# A nanobody against a DUF1653 domain protein

The starting design is a 123-residue nanobody with no reliably predicted position on its target, a bacterial DUF1653 domain-containing protein. All structures and binding outcomes here are computed, and none has been tested experimentally.

Target sequence: MELALGKYKHFKGNLYEVMGIAKNSENLEEYVIYKALYDNEDMQYGALWIRPKTMFCETIVREGKEFKRFEFVGTVE

Starting nanobody: QVQLQESGGGLVQAGGSLRVSCAASGRTSLIEVMAWFRQAPGKEREFLAAMGDNETTEYGDSVRGRFTISRDYAKNSVDLQLDGLRPEDTAVYYCAAGPPGLTISSERSYRYWGQGTQVTVSS

This is the structural model for those sequences.
Amino acid sequence: MELALGKYKHFKGNLYEVMGIAKNSENLEEYVIYKALYDNEDMQYGALWIRPKTMFCETIVREGKEFKRFEFVGTVE
Amino acid sequence: QVQLQESGGGLVQAGGSLRVSCAASGRTSLIEVMAWFRQAPGKEREFLAAMGDNETTEYGDSVRGRFTISRDYAKNSVDLQLDGLRPEDTAVYYCAAGPPGLTISSERSYRYWGQGTQVTVSS
Repeated sequence: MELALGKYKHFKGNLYEVMGIAKNSENLEEYVIYKALYDNEDMQYGALWIRPKTMFCETIVREGKEFKRFEFVGTVE
Repeated sequence: QVQLQESGGGLVQAGGSLRVSCAASGRTSLIEVMAWFRQAPGKEREFLAAMGDNETTEYGDSVRGRFTISRDYAKNSVDLQLDGLRPEDTAVYYCAAGPPGLTISSERSYRYWGQGTQVTVSS
């Protein structure tokens, strides 16, 4: 599963930039490194996050609906 | 700022059932996991159940098969159905919420906590 670098929109509407992929050194699981492209009381612009690549790329199924957790919206200029 | 408010606690006889509820309000966009913990007097806080954005669930071993977690994503609420209650289930039940942590059963993974609701099970 290949993941393009660039801007992604979380299904709750916030934008992030995927910076790259890292491996967990203990189990070799891949993690997406991504950066917040917004700020508010609980988020600083530029804050770095990680989560497992499979979770980042998953389609969420709930209440009979399917949607991407993160959707690619373009490259960063 | 997120506020969590538990409700539905009370006194119930052994073998009975009770439903505790938790509503989240405020800036809830960062909440991905909601969970229930409990703490009996003199004991450490114990993980009971959690549910993420994807309807995936995890249960603590002591309550698996007896307790059922559910979420209403539109209302940002989480419920815990408590069945087959025993006197040992007597505790303050806490709602917790946060972004996903590395260990969903660890209280360190949760940023927001309610004040708790008392559940008392009589014999």

Numbering runs sequentially along each chain, not by an antibody scheme. Substitutions are always in the binder, and each design is compared with the parent sequence, the best so far.

## The binder's CDR loops

The first design changes S to N at position 29 and I to A at position 31, CDR1 residues with no known partners. Predicted association is disfavored relative to the parent sequence. The binder remains unplaced, so contacts offer no explanation.

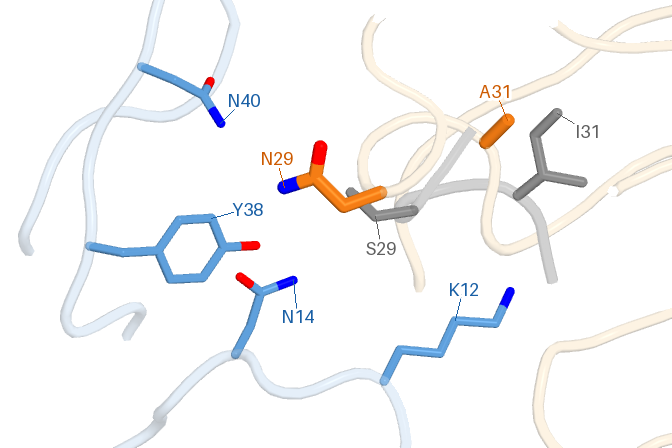
Substitutions S29N and I31A near target K12, N14, Y38 and N40, with old side chains gray, new ones orange and target residues blue. Each close-up shows one of several predicted models, with close polar atoms joined by dashes; the description keeps to bonds found in a majority of the models.

Next come R to S at position 27 and T to L at position 28, also unplaced CDR1 residues. Predicted affinity is retained. Removing a charge and adding a hydrophobic group yields no settled pose, and the parent sequence stays.

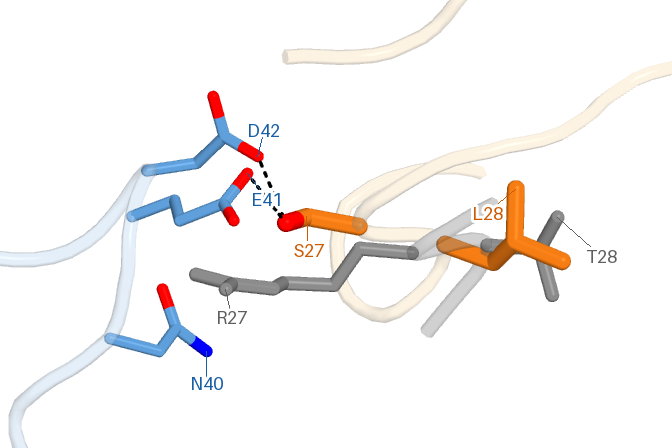
R27S and T28L near target N40, E41 and D42.

In CDR2, D to Q at position 53 and E to Y at position 55 remove two acids with no assigned contacts. The prediction is a probable loss in affinity. The pose remains uncertain, as does the cause.

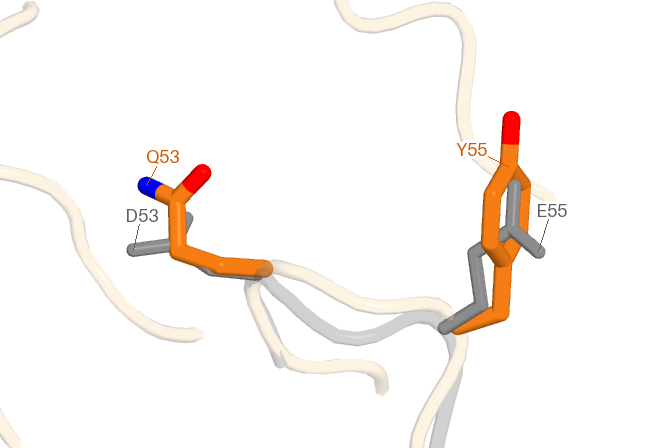
D53Q and E55Y, with the old binder laid onto the new pose and no target residue close enough to draw.

S to L at position 29 accompanies P to R at position 99 in CDR3, neither with a known partner. The computed verdict is a loss. No dependable interface emerges, though replacing proline may loosen the loop.

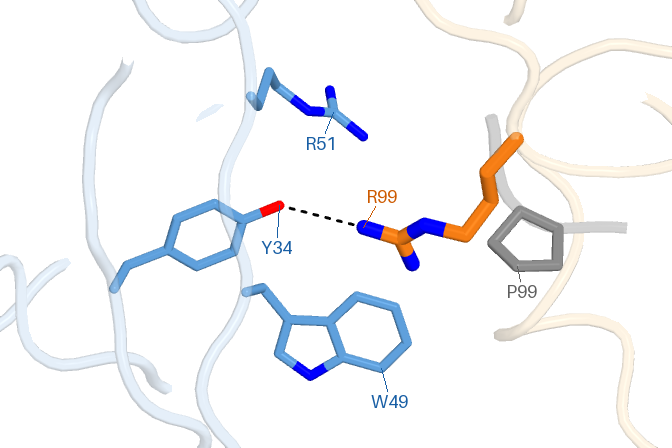
P99R near target Y34, W49 and R51.

I to Q at position 31 and D to Q at position 53 put amides at two unplaced sites. Modelled association is weaker than the parent's, again without a clear pose. Both designs containing Q53 fall behind, but neither isolates it.

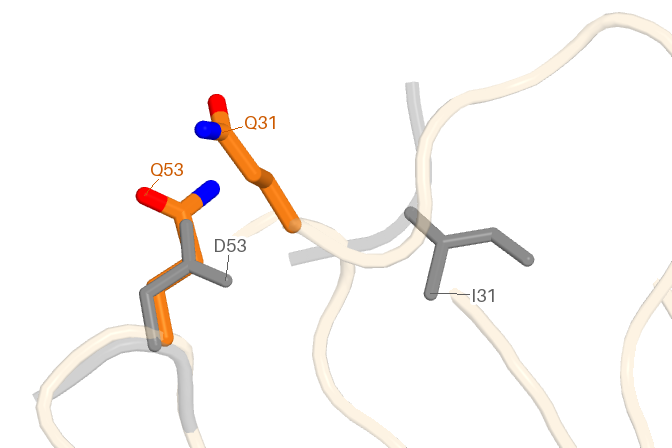
D53Q and I31Q, with the old binder laid onto the new pose and no target residue within drawing range.

L to F at position 30 comes with E to G at position 55, both lacking established contacts. Predicted affinity improves, and this design becomes the parent sequence. The binder now has a defined pose, with F30 against target M43 and W49, hydrophobic partners that suit a ring. G55 makes no lasting contact, but it may help by removing a charge or letting CDR2 bend more freely. Either substitution could be responsible.

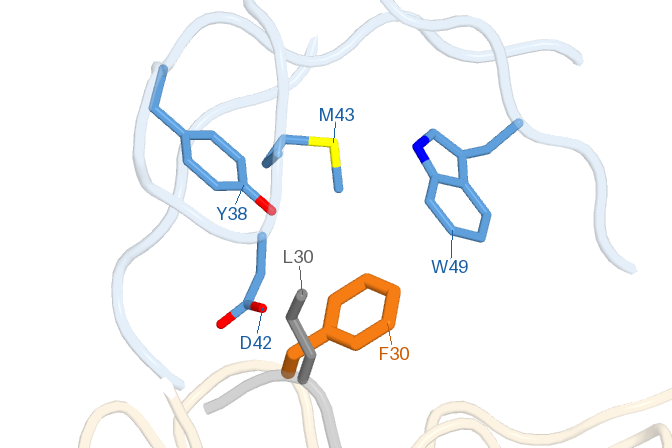
L30F near target Y38, D42, M43 and W49.

## CDR1 and the CDR3 tip

With F30 and G55 carried forward, the next design changes S to Y at position 29 and P to A at position 100. S29 hydrogen-bonds to target N14, and P100 rests against target R51 and M55. The model suggests a probable loss in affinity. The pose becomes uncertain, perhaps because alanine offers less surface and rigidity than proline.

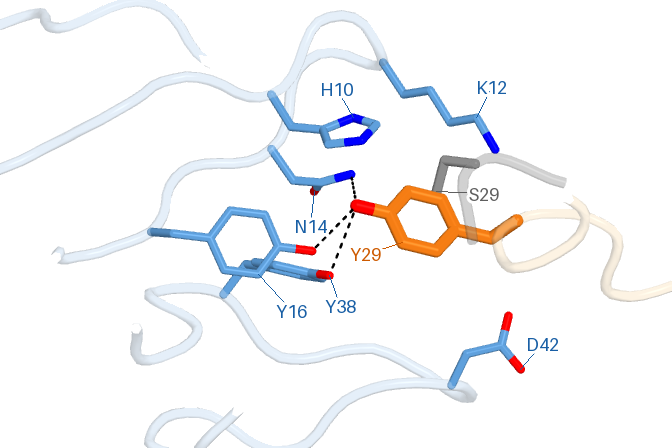
S29Y near target H10, K12, N14, Y16, Y38 and D42.

S to Y at position 29 again replaces the partner of target N14, now alongside G to S at position 101, where glycine has no steady partner. The computed verdict is neutral, so the parent sequence stays. Y29 lies against target K12, forms a backbone hydrogen bond with it, and hydrogen-bonds to target Y16 and Y38. S101 only grazes target M55.

Elsewhere, binder R27 trades target N40 for packing and a salt bridge with target D42, which binder F30 also reaches. Backbone hydrogen bonds from binder Q1 to target E41 and binder I31 to target K12 disappear. These gains and losses plausibly cancel. Since Y29 can be accommodated, the previous loss may stem from A100, unless S101 compensates here.

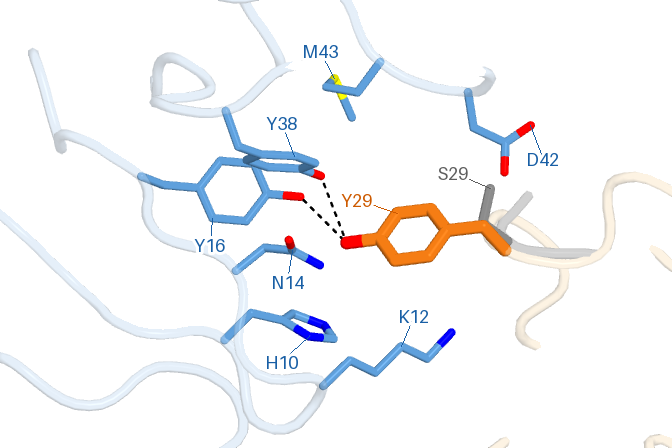
S29Y near target K12, N14, Y16 and Y38, with the old binder laid onto the new pose.

## The target's charged surfaces

R to Y at position 27 is paired with D to E at position 53. R27 leans on target N40, while D53 touches target F11, forms a salt bridge with target K12 and makes a backbone hydrogen bond to target R62. Predicted association is strongly disfavored, and the pose is no longer dependable. Glutamate keeps the charge, so its extra length may matter, though Y27 could also be at fault.

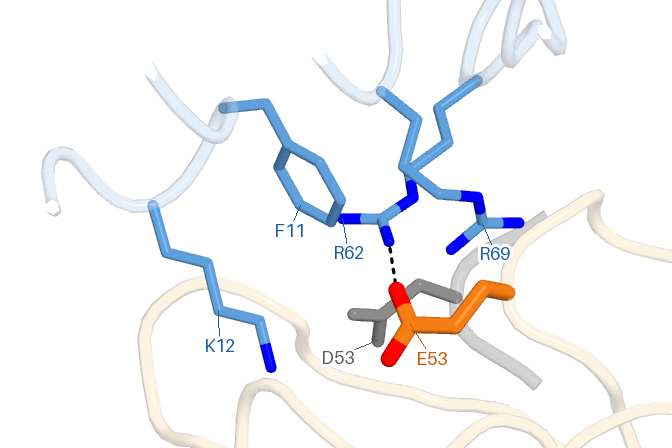
D53E near target F11, K12, R62 and R69.

R to S at position 111 and Y to F at position 112 alter two CDR3 residues that flank target D42. R111 hydrogen-bonds to its backbone, and Y112 also hydrogen-bonds to this residue. Predicted affinity is greatly diminished, with no secure placement. Serine probably falls short, and phenylalanine lacks the hydroxyl an aspartate can accept a bond from.

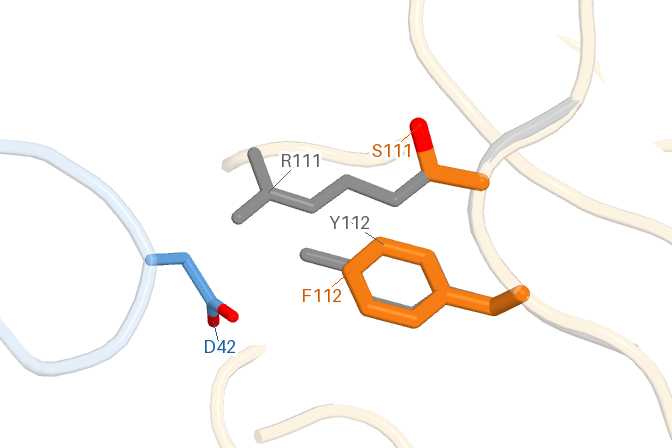
R111S and Y112F beside target D42, with the variant laid onto the earlier pose.

D to L at position 53 and Y to W at position 112 replace partners of target K12 and D42, respectively. A large loss in affinity is expected, and the pose is unresolved. Leucine cannot form a salt bridge, and tryptophan holds its hydrogen-bond donor in a different place, so both contacts may suffer.

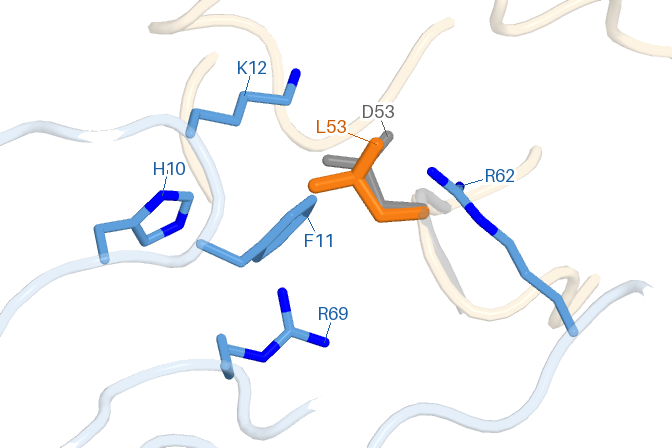
D53L near target F11, K12, R62 and R69, with the variant laid onto the earlier pose.

R to F at position 27 and F to Y at position 30 change the residues touching target N40 and the target M43/W49 patch. The computed verdict is a loss, without a trustworthy pose. A hydroxyl may suit that hydrophobic patch poorly, or the ring at 27 may fit badly.

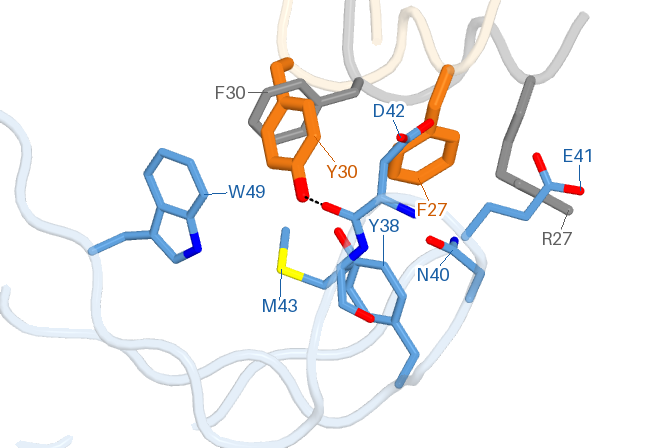
R27F and F30Y near target N40, D42, M43 and W49.

E to T at position 32 joins D to W at position 53. E32 touches and hydrogen-bonds to target H10 and forms salt bridges with target R51 and R69, while D53 pairs with target K12. Modelled association falls far below the parent's, and the placement dissolves. Removing both acids probably leaves this basic surface without countercharges.

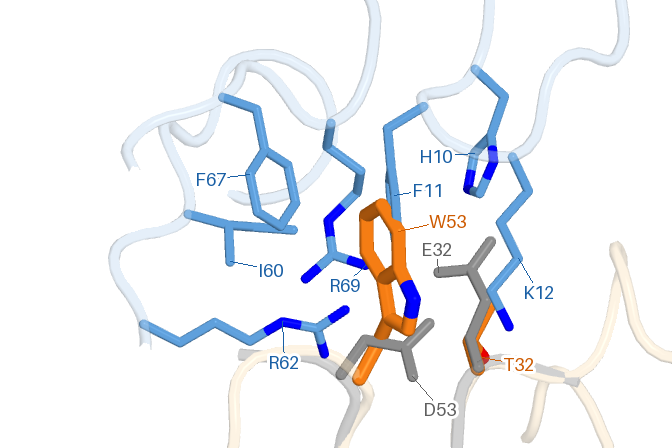
D53W and E32T near target H10, K12, R62 and R69, with the variant laid onto the earlier pose.

R to L at position 111 and Y to S at position 112 again replace the hydrogen-bonding partners of target D42. Predicted affinity is diminished, and no firm pose remains. Leucine's side chain cannot donate a hydrogen bond, and serine's hydroxyl likely lacks tyrosine's reach.

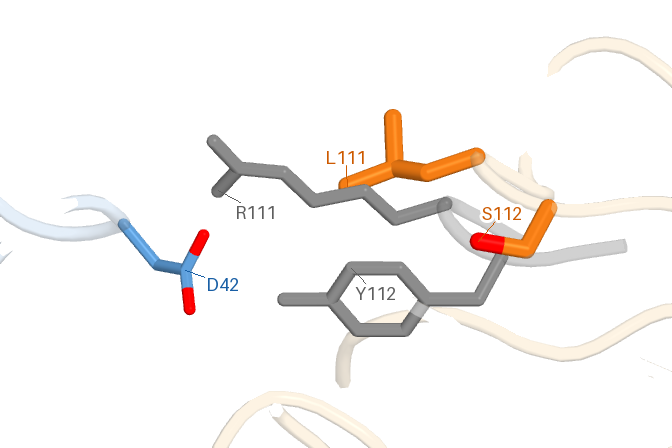
R111L and Y112S beside target D42.

## Packing around the interface

L to Y at position 102 comes with R to H at position 111. L102 nestles against target Y31 and P52, and R111 bonds to the backbone of target D42. The prediction is a probable loss in affinity. With the pose uncertain, crowding by tyrosine and histidine's shorter reach are both plausible causes.

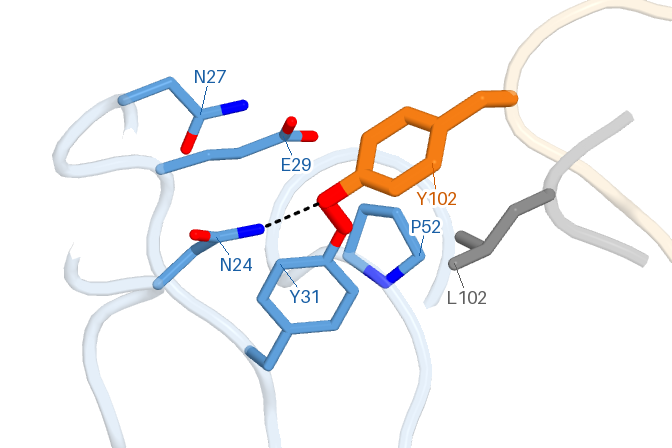
L102Y near target N24, N27, E29, Y31 and P52.

I to L at position 31 and L to M at position 102 preserve hydrophobic character. I31 makes a backbone hydrogen bond to target K12, and L102 contacts target Y31 and P52. The computed verdict is a loss, with no stable placement. The contacts do not readily explain it, although side-chain shape may matter.

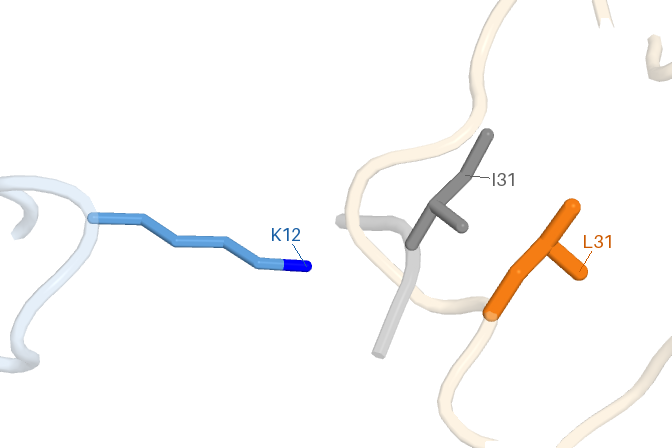
I31L beside target K12.

F to Y at position 30 is combined with N to S at position 54. F30 covers target M43 and W49, while N54 touches and hydrogen-bonds to target E58. Predicted association is heavily disfavored, and the pose is undefined. Serine may not reach target E58, and Y30 may again be too polar.

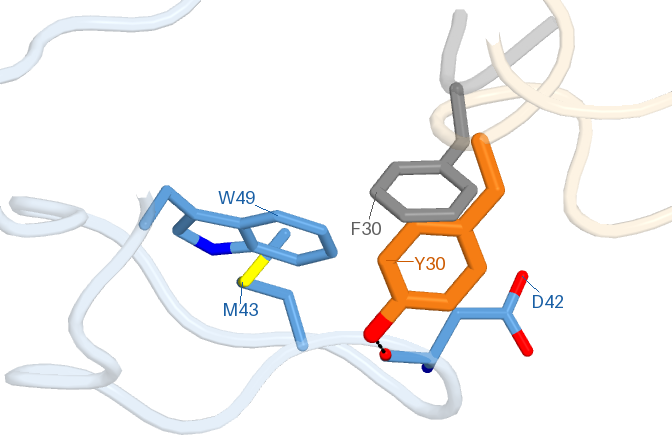
F30Y near target D42, M43 and W49.

S to L at position 29 and F to I at position 30 replace the partners of target N14 and the target M43/W49 patch. Predicted affinity drops sharply, leaving no reliable pose. Leucine cannot reproduce serine's side-chain hydrogen bonding, and isoleucine's branch near the backbone may strain the loop.

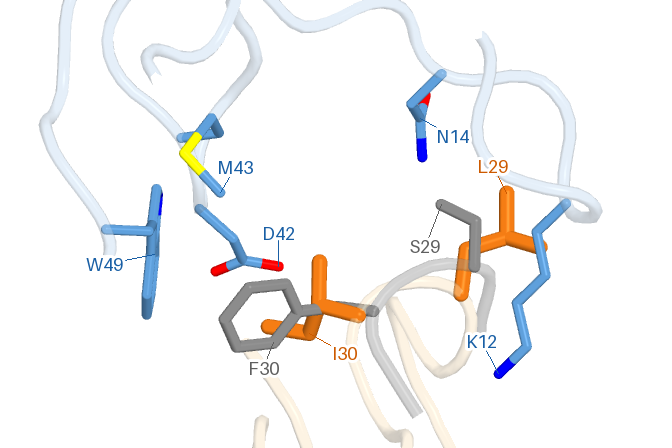
F30I and S29L near target K12, N14, D42, M43 and W49.

R to H at position 27 and F to L at position 30 change the residues against target N40 and the target M43/W49 patch. The model suggests a large gain in affinity, and this design becomes the parent sequence. H27 just brushes target D42, while L30 fits against target D42 and M43. These modest contacts do not explain the size of the gain, and neither substitution is isolated. L30 restores the starting residue, so the ring is evidently unnecessary in this setting.

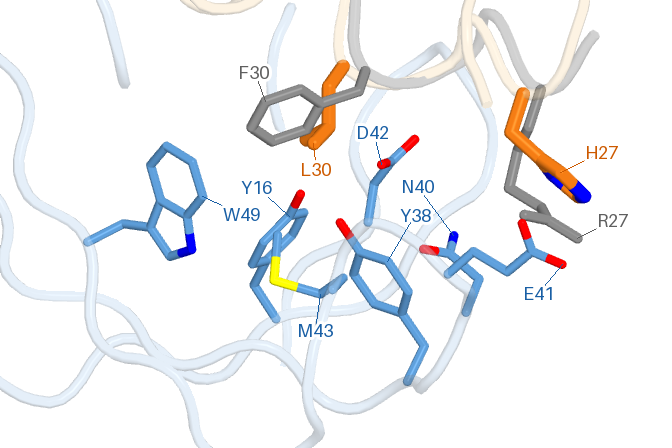
F30L and R27H near target N40, D42, M43 and W49.

## The assembled interface

That last design is the best overall. It is predicted to bind far better than the start, with moderate confidence in its interface, yet differs only by R to H at position 27 and E to G at position 55.

Final nanobody: QVQLQESGGGLVQAGGSLRVSCAASGHTSLIEVMAWFRQAPGKEREFLAAMGDNGTTEYGDSVRGRFTISRDYAKNSVDLQLDGLRPEDTAVYYCAAGPPGLTISSERSYRYWGQGTQVTVSS

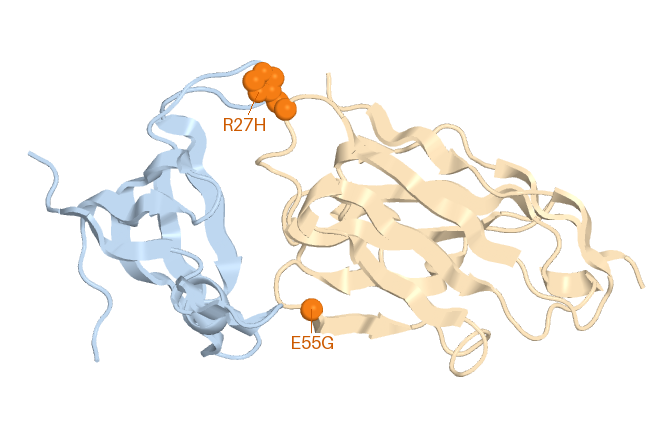
The final complex, with the target pale blue, the binder pale orange and side chains that differ from the start as orange spheres.

The predictions favor acids facing the target's basic surface: binder E32 against target H10, R51 and R69, and binder D53 against target K12 and R62. They favor hydrogen-bond donors too, with binder R111 and Y112 at target D42, binder N54 at target E58 and binder S29 at target N14. Binder I31 adds a backbone bond to target K12.

The favored packing comes from binder L30 against target D42 and M43, binder P99 against target W49, binder P100 against target R51 and M55, and binder Y73 against target R62. Binder H27 and G55 are favored together despite little direct contact. One possible liability remains in binder R71, whose positive charge lies near target K12.

Because substitutions come in pairs, the cautions are inferences. In the binder, the predictions argue against removing the acids at 32 and 53, lengthening the one at 53, disturbing the donors at 54, 111 and 112, or replacing the prolines. They also disfavor the replacements tried at 31 and 102, phenylalanine or tyrosine at 27, and tyrosine or isoleucine at 30.